Mutating a minibinder against a HicB-like antitoxin

The target is a bacterial HicB-like antitoxin of toxin-antitoxin system domain-containing protein.

Target sequence: MKYKVFVDDNFHYMDESPRYKLGEFKTLEKAINACKKIVDEFLLENYKPGMTSSELTSQYVLYGEDPFIIGADERIPFFTRDYTSLKAEEICQSV

Starting minibinder, the first reference: SELEEAAQEVFEEFKDLSPEEFLEKSKEETHILMKKRLKELEEENGEPSEDEANEFYRSFGKEARKLFMKAFEKYEEWKASQ

Here is the predicted structure of the unmutated complex.
Amino acid sequence: MKYKVFVDDNFHYMDESPRYKLGEFKTLEKAINACKKIVDEFLLENYKPGMTSSELTSQYVLYGEDPFIIGADERIPFFTRDYTSLKAEEICQSV
Amino acid sequence: SELEEAAQEVFEEFKDLSPEEFLEKSKEETHILMKKRLKELEEENGEPSEDEANEFYRSFGKEARKLFMKAFEKYEEWKASQ
């Protein structure tokens, strides 16, 4: 598979973040969707009515998982933190 | 529930700490418990395969974050009531 997705733990002690491999994907689109799913599941599970997007994003930064993509030598146009902020805004507006 | 009881115990042990100390201590405890549990599994089953290690880190991390997130919630509620 051309693209590999790994996941770091934002809730770690010192410099030791346990990292696990989420999977391998044939296309960049599938790898990006796998990263988005990690973020989406955290945000939806932890959202409570009345939270601002800033508050929800802060919970992700502290307790969430940080997926990232390793592909061939190509630049990967997916930035987990930017996606997280946009998704948290979407969730907070939809309620 | 077991999660609720464990979170209450963590809160009561850590409640005299500042918010920053509470969170840092929670991360430290997660690290200690993870190492202890991994050692126990290695003693029971031998060195884990890559797939077994991946699943351990994924599932342990998820459960640890749930526990300490709930404990910090109790701490914040208690602080607001003081």

All structures and outcomes here are computed, and no affinity has been measured.

Problem: Binder N54, in helix 3, rests on target Y20 and hydrogen-bonds to the backbone of K21, while binder G61 only grazes target D9. What does N54D/G61F do?

Solution: Predicted affinity falls. D54 keeps Y20 but loses the hydrogen bond. F61 reaches target D9 and P18, while binder R65 and M69 lose target F11 and Q59, respectively. The missing bond or crowding by the new ring could be responsible.

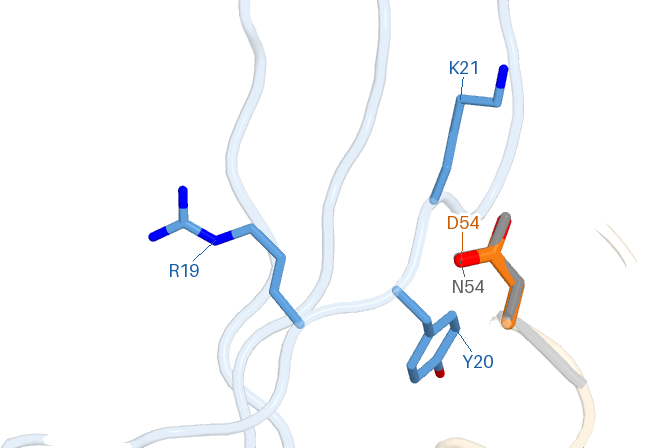
N54D near target R19, Y20 and K21, with the old side chain gray, the new one orange and target residues blue. These views use one predicted model apiece and draw its polar contacts as dashes; the text counts only contacts that most of the models share.

Problem: Binder E73, in helix 3, forms a salt bridge with target K48. What follows from E73A?

Solution: Predicted affinity holds about level, and the reference stays. A73 makes no lasting target contact, so the salt bridge seems dispensable, as solvent-exposed ones often are.

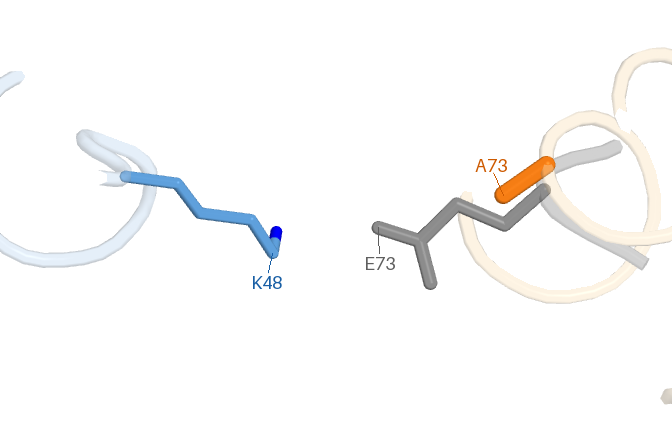
E73A beside target K48.

Problem: Binder T30, in helix 2, brushes target F11. How does T30E fare?

Solution: Predicted affinity falls sharply, and the binder cannot be placed reliably on the target. With no contacts to read, one guess is that a charged carboxylate is costly beside the nonpolar ring of F11.

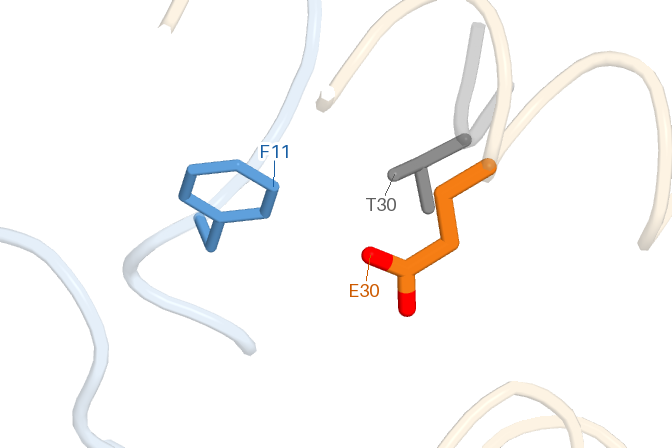
T30E laid onto the reference pose, with target F11.

Problem: Binder S26, one helical turn earlier, lies against target F11. What happens with S26D?

Solution: There is a large fall in predicted affinity. D26 has no stable target contact, and binder K27, R65 and M69 lose target H12, F11 and N46, respectively. An acid near F11 may unsettle the surrounding interface.

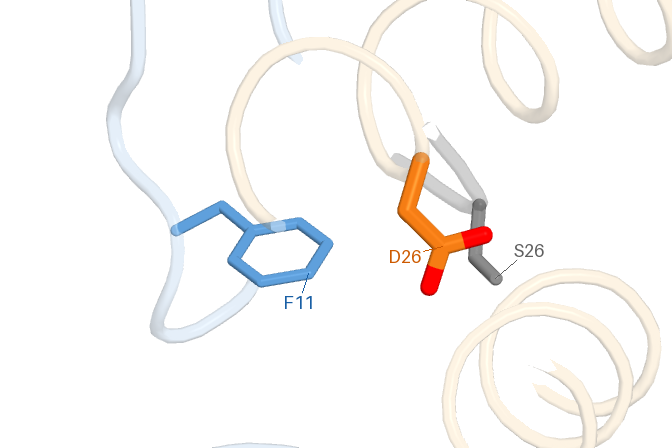
S26D beside target F11.

Problem: Binder R58, in helix 3, leans on Y20 in a target strand. What is the effect of R58L?

Solution: Predicted affinity falls steeply, and no dependable binding arrangement emerges. Leucine may lack the reach or the positive charge that suits the aromatic Y20 and the nearby acidic target E65.

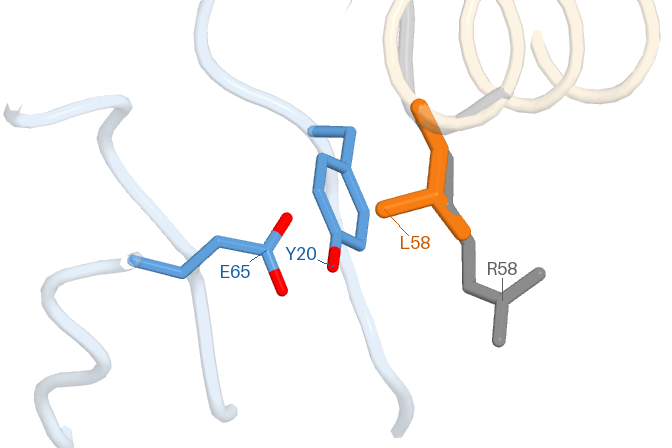
R58L laid onto the reference pose, with target Y20 and E65.

Problem: Binder E28, in helix 2, touches target Y13, and binder R58 touches target Y20. What about E28Q/R58Y?

Solution: Predicted affinity falls a long way. Both new residues keep their partners, and binder E24 also meets Y13, so the contacts do not explain it. Losing the positive charge at 58 is a suspect, as with R58L, but E28Q could contribute.

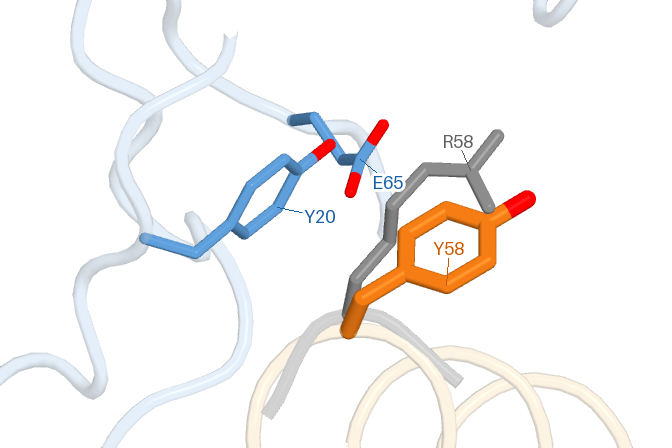
R58Y with target Y20 and E65.

Problem: Binder M69, in helix 3, sits against the target's helical residues N46, Q59 and Y63. What does M69R bring?

Solution: Predicted affinity rises, and this design becomes the reference. R69 still lies against N46 and Y63 and now hydrogen-bonds to N46 and Q59. Its polar tip probably suits those amides better than methionine does. The salt bridge from binder E73 to target K48 disappears, again suggesting it matters little.

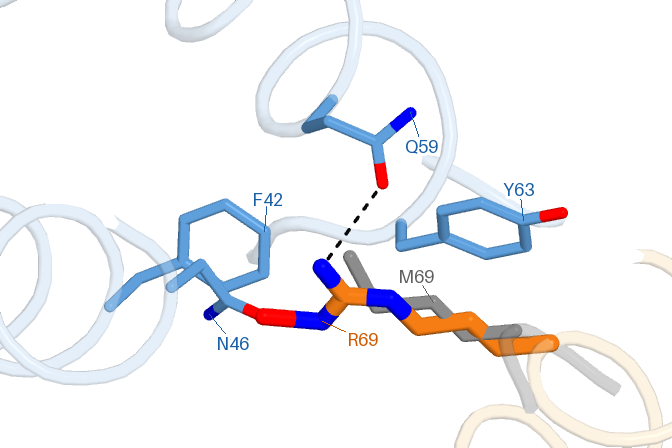
M69R among target F42, N46, Q59 and Y63.

Problem: Binder L23, in helix 2, contacts target L62. How does L23I compare?

Solution: Predicted affinity is essentially unchanged, so L23 stays. Isoleucine also meets L62, and this hydrophobic contact apparently accepts either shape.

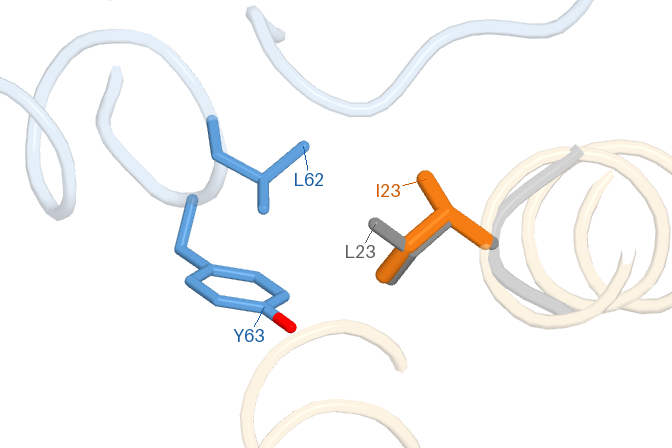
L23I with target L62 and Y63.

Problem: Binder S26 touches target F11. Binder R65, in helix 3, forms salt bridges with target D9 and E65, lies against F11 and Y63, and hydrogen-bonds to the Y63 backbone. What comes of S26F/R65F?

Solution: Predicted affinity falls heavily, leaving no trustworthy model of the complex. Phenylalanine cannot supply arginine's salt bridges or side-chain hydrogen bond, which is a likely cause, though a bulky ring at 26 could also interfere.

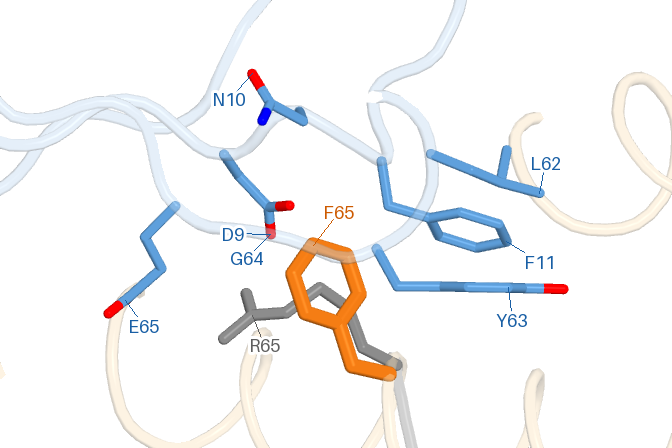
R65F laid onto the reference pose, with target D9, N10, F11, L62, Y63, G64 and E65.

Problem: Binder T30 skims target F11, and binder R58 rests on target Y20. Where does T30N/R58K lead?

Solution: Predicted affinity rises, making this the reference, with M69R retained. N30 settles against F11 as binder S26 loses touch with it, and K58 keeps Y20. A neutral amide may fit beside F11 where glutamate did not, while lysine preserves a long, positive side chain. Neither mutation is tested alone, so the credit belongs to the pair.

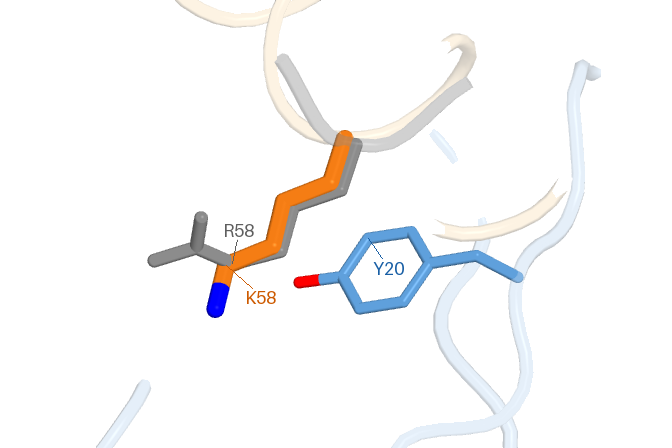
R58K beside target Y20.

Problem: In helix 2, binder K27 lies along the target loop of F11, H12 and Y13, and binder M34 touches target P18. What does K27L/M34F do?

Solution: Predicted affinity falls. L27 and F34 keep the same partners, binder N30 gains a hydrogen bond to the target F11 backbone, and binder Y57 reaches target R19. These contacts leave the decline unexplained, though the less flexible replacements may fit less comfortably.

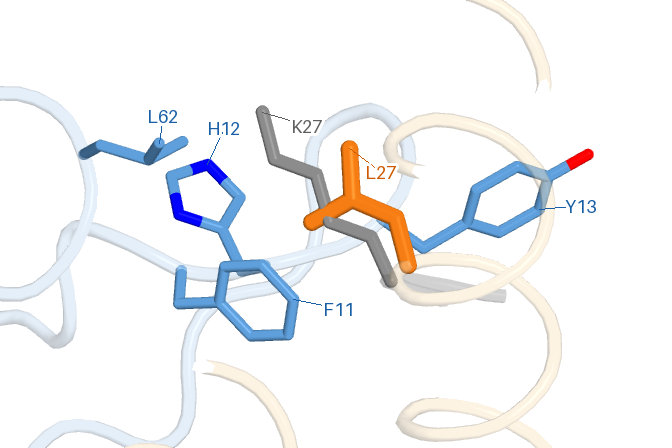
K27L with target F11, H12, Y13 and L62.

Problem: Binder Y57, in helix 3, rests on target P18, while binder R69 hydrogen-bonds to target N46 and Q59 and touches Y63. How does Y57F/R69T fare?

Solution: The fall in predicted affinity is large. F57 keeps P18, but T69 hardly reaches arginine's partners, and binder R65 loses close packing with target D9 and F11. Threonine is probably too short, although the missing hydroxyl at 57 may also matter.

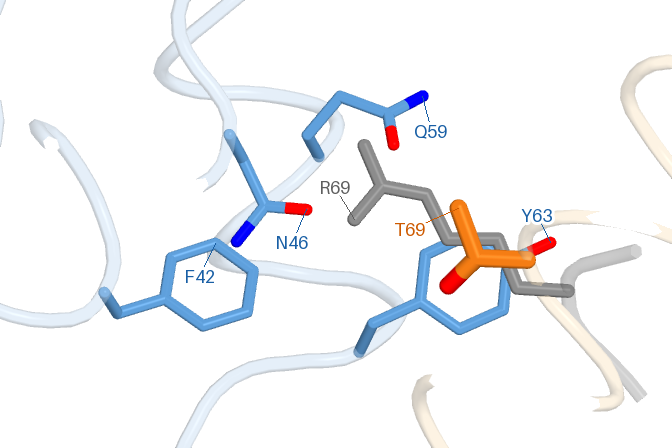
R69T with target F42, N46, Q59 and Y63.

Problem: Binder H31, in helix 2, touches target Y13, and binder R69 engages target N46, Q59 and Y63. What follows from H31Y/R69M?

Solution: Predicted affinity falls. Y31 keeps Y13, but M69 retains only Y63. Binder R65 also loses its packing with target D9 and F11 and its bond to the Y63 backbone. The result fits the earlier preference for hydrogen bonding at 69, while the share of H31Y is unknown.

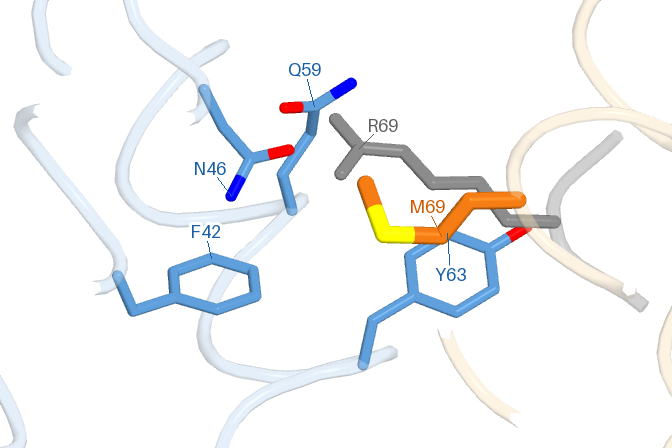
R69M with target F42, N46, Q59 and Y63.

Problem: Binder R69 presents a charged tip to target N46 and Q59 and lies against Y63. What happens with R69Q?

Solution: Predicted affinity stays about the same, and R69 remains in the reference. Q69 also hydrogen-bonds to N46 and Q59 and touches Y63. Other contacts shift too, but the likely lesson is that reach and hydrogen bonding count for more here than charge.

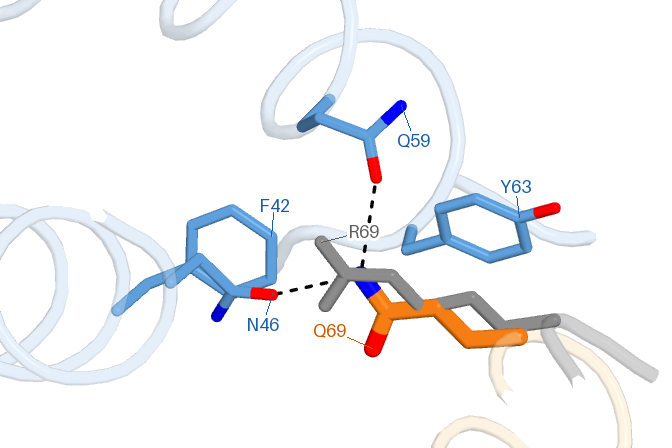
R69Q with target F42, N46, Q59 and Y63.

Problem: Binder E24, in helix 2, grazes target Y13 and M14. Binder N54 touches target Y20 and K21 and bonds to the K21 backbone. What is the effect of E24F/N54Q?

Solution: Predicted affinity falls. F24 lies against Y13, and Q54 keeps Y20 and the backbone bond but no longer fits against K21. Binder R69 also comes close to target K48, a like charge. The looser fit or that repulsion may outweigh the added aromatic contact.

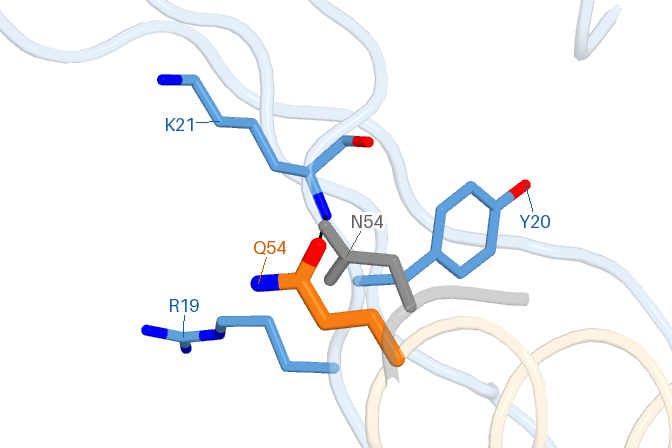
N54Q with target R19, Y20 and K21.

Problem: Binder L23 meets target L62, and binder K58 meets target Y20. What about L23E/K58R?

Solution: Predicted affinity falls sharply. Both contacts persist, and target K48 regains its salt bridge with binder E73 while sitting close to the positive binder R69. Placing an acid against hydrophobic L62 is a plausible cost, but reversing R58K may contribute as well.

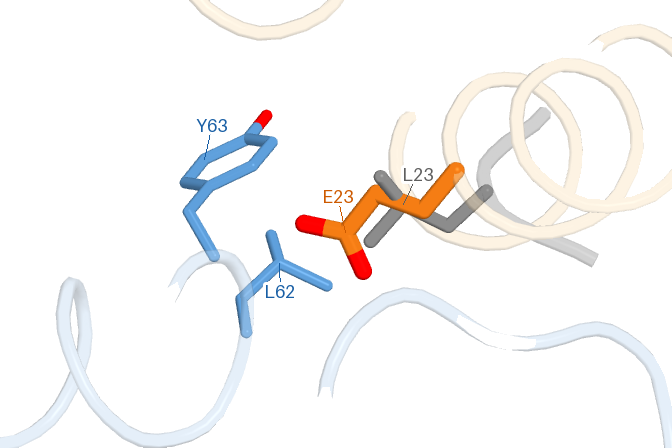
L23E with target L62 and Y63.

Problem: Binder K27 runs along target F11, H12 and Y13. How does K27M compare?

Solution: Predicted affinity hardly moves, and the reference keeps K27. Methionine touches the same residues, suggesting that a long, flexible chain matters more than lysine's charge.

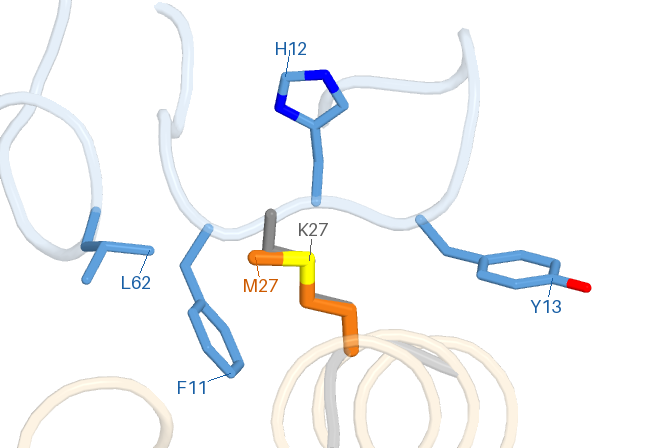
K27M with target F11, H12, Y13 and L62.

Problem: Binder F68, in helix 3, lies against target F11. What does F68N do?

Solution: Predicted affinity is about level, so F68 stays. The smaller, polar N68 still touches F11, and an aromatic ring seems unnecessary here.

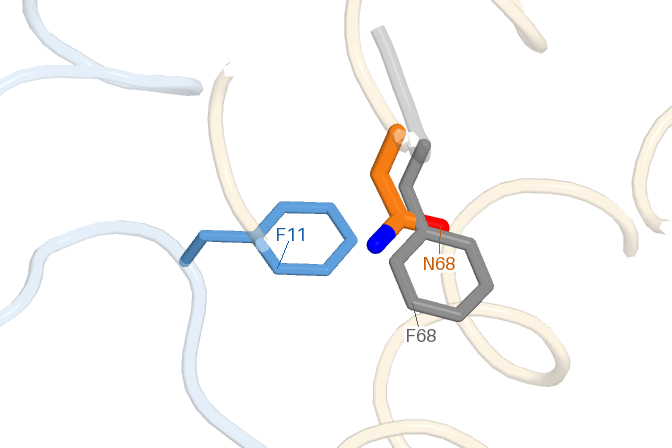
F68N beside target F11.

Problem: Binder K27 contacts the rings of target F11, H12 and Y13. What comes of K27F?

Solution: Predicted affinity falls. F27 keeps those partners and adds target L62, so lost contacts are not the explanation. A rigid ring may follow this loop less well than lysine or methionine.

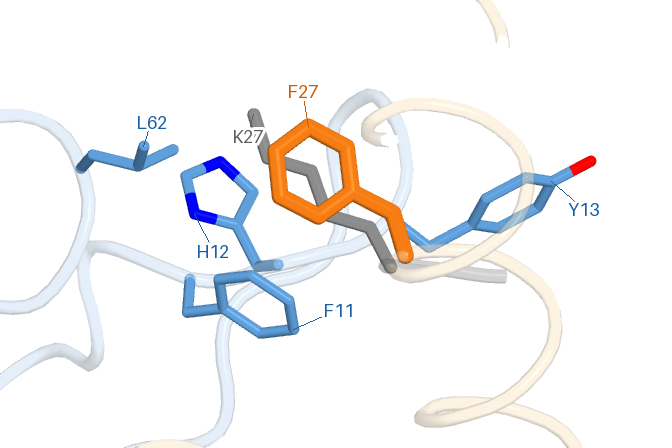
K27F with target F11, H12, Y13 and L62.

The best design overall is T30N/R58K/M69R. Its predicted affinity is far above that of the start, and its interface is modelled with confidence.

Final sequence: SELEEAAQEVFEEFKDLSPEEFLEKSKEENHILMKKRLKELEEENGEPSEDEANEFYKSFGKEARKLFRKAFEKYEEWKASQ

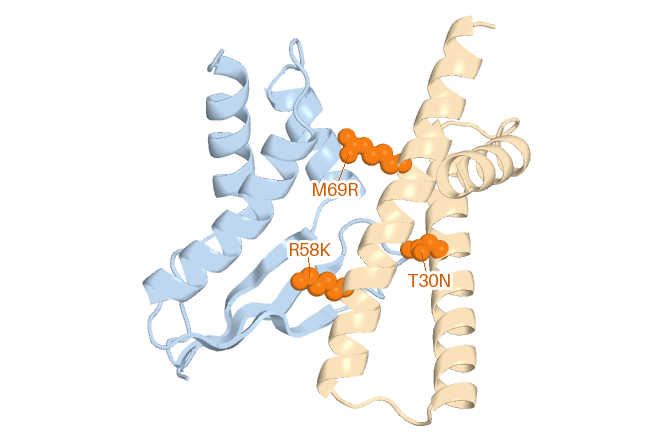
The final complex, with the target pale blue, the binder pale orange and side chains that differ from the start as orange spheres.

On binder helix 3, the predictions favor a long hydrogen-bonding side chain at 69, arginine or glutamine, to reach target N46 and Q59. They favor a long, positive residue at 58 against target Y20, with lysine in the best design. Arginine at 65, bridging target D9 and E65, and asparagine at 54, bonding to the target K21 backbone, look worth keeping, although both are changed only in pairs. Binder F68 and E73 appear replaceable.

On helix 2, the predictions favor a flexible lysine or methionine at 27 along target F11, H12 and Y13, and leucine or isoleucine at 23 against target L62. Small neutral residues suit 26 and 30 near F11, with N30 arriving alongside K58. They weigh against acids at 26 and 30 and probably 23, a ring at 27, leucine at 58, and short or nonpolar residues at 69. No design that introduces an aromatic residue raises predicted affinity, even when it adds contacts.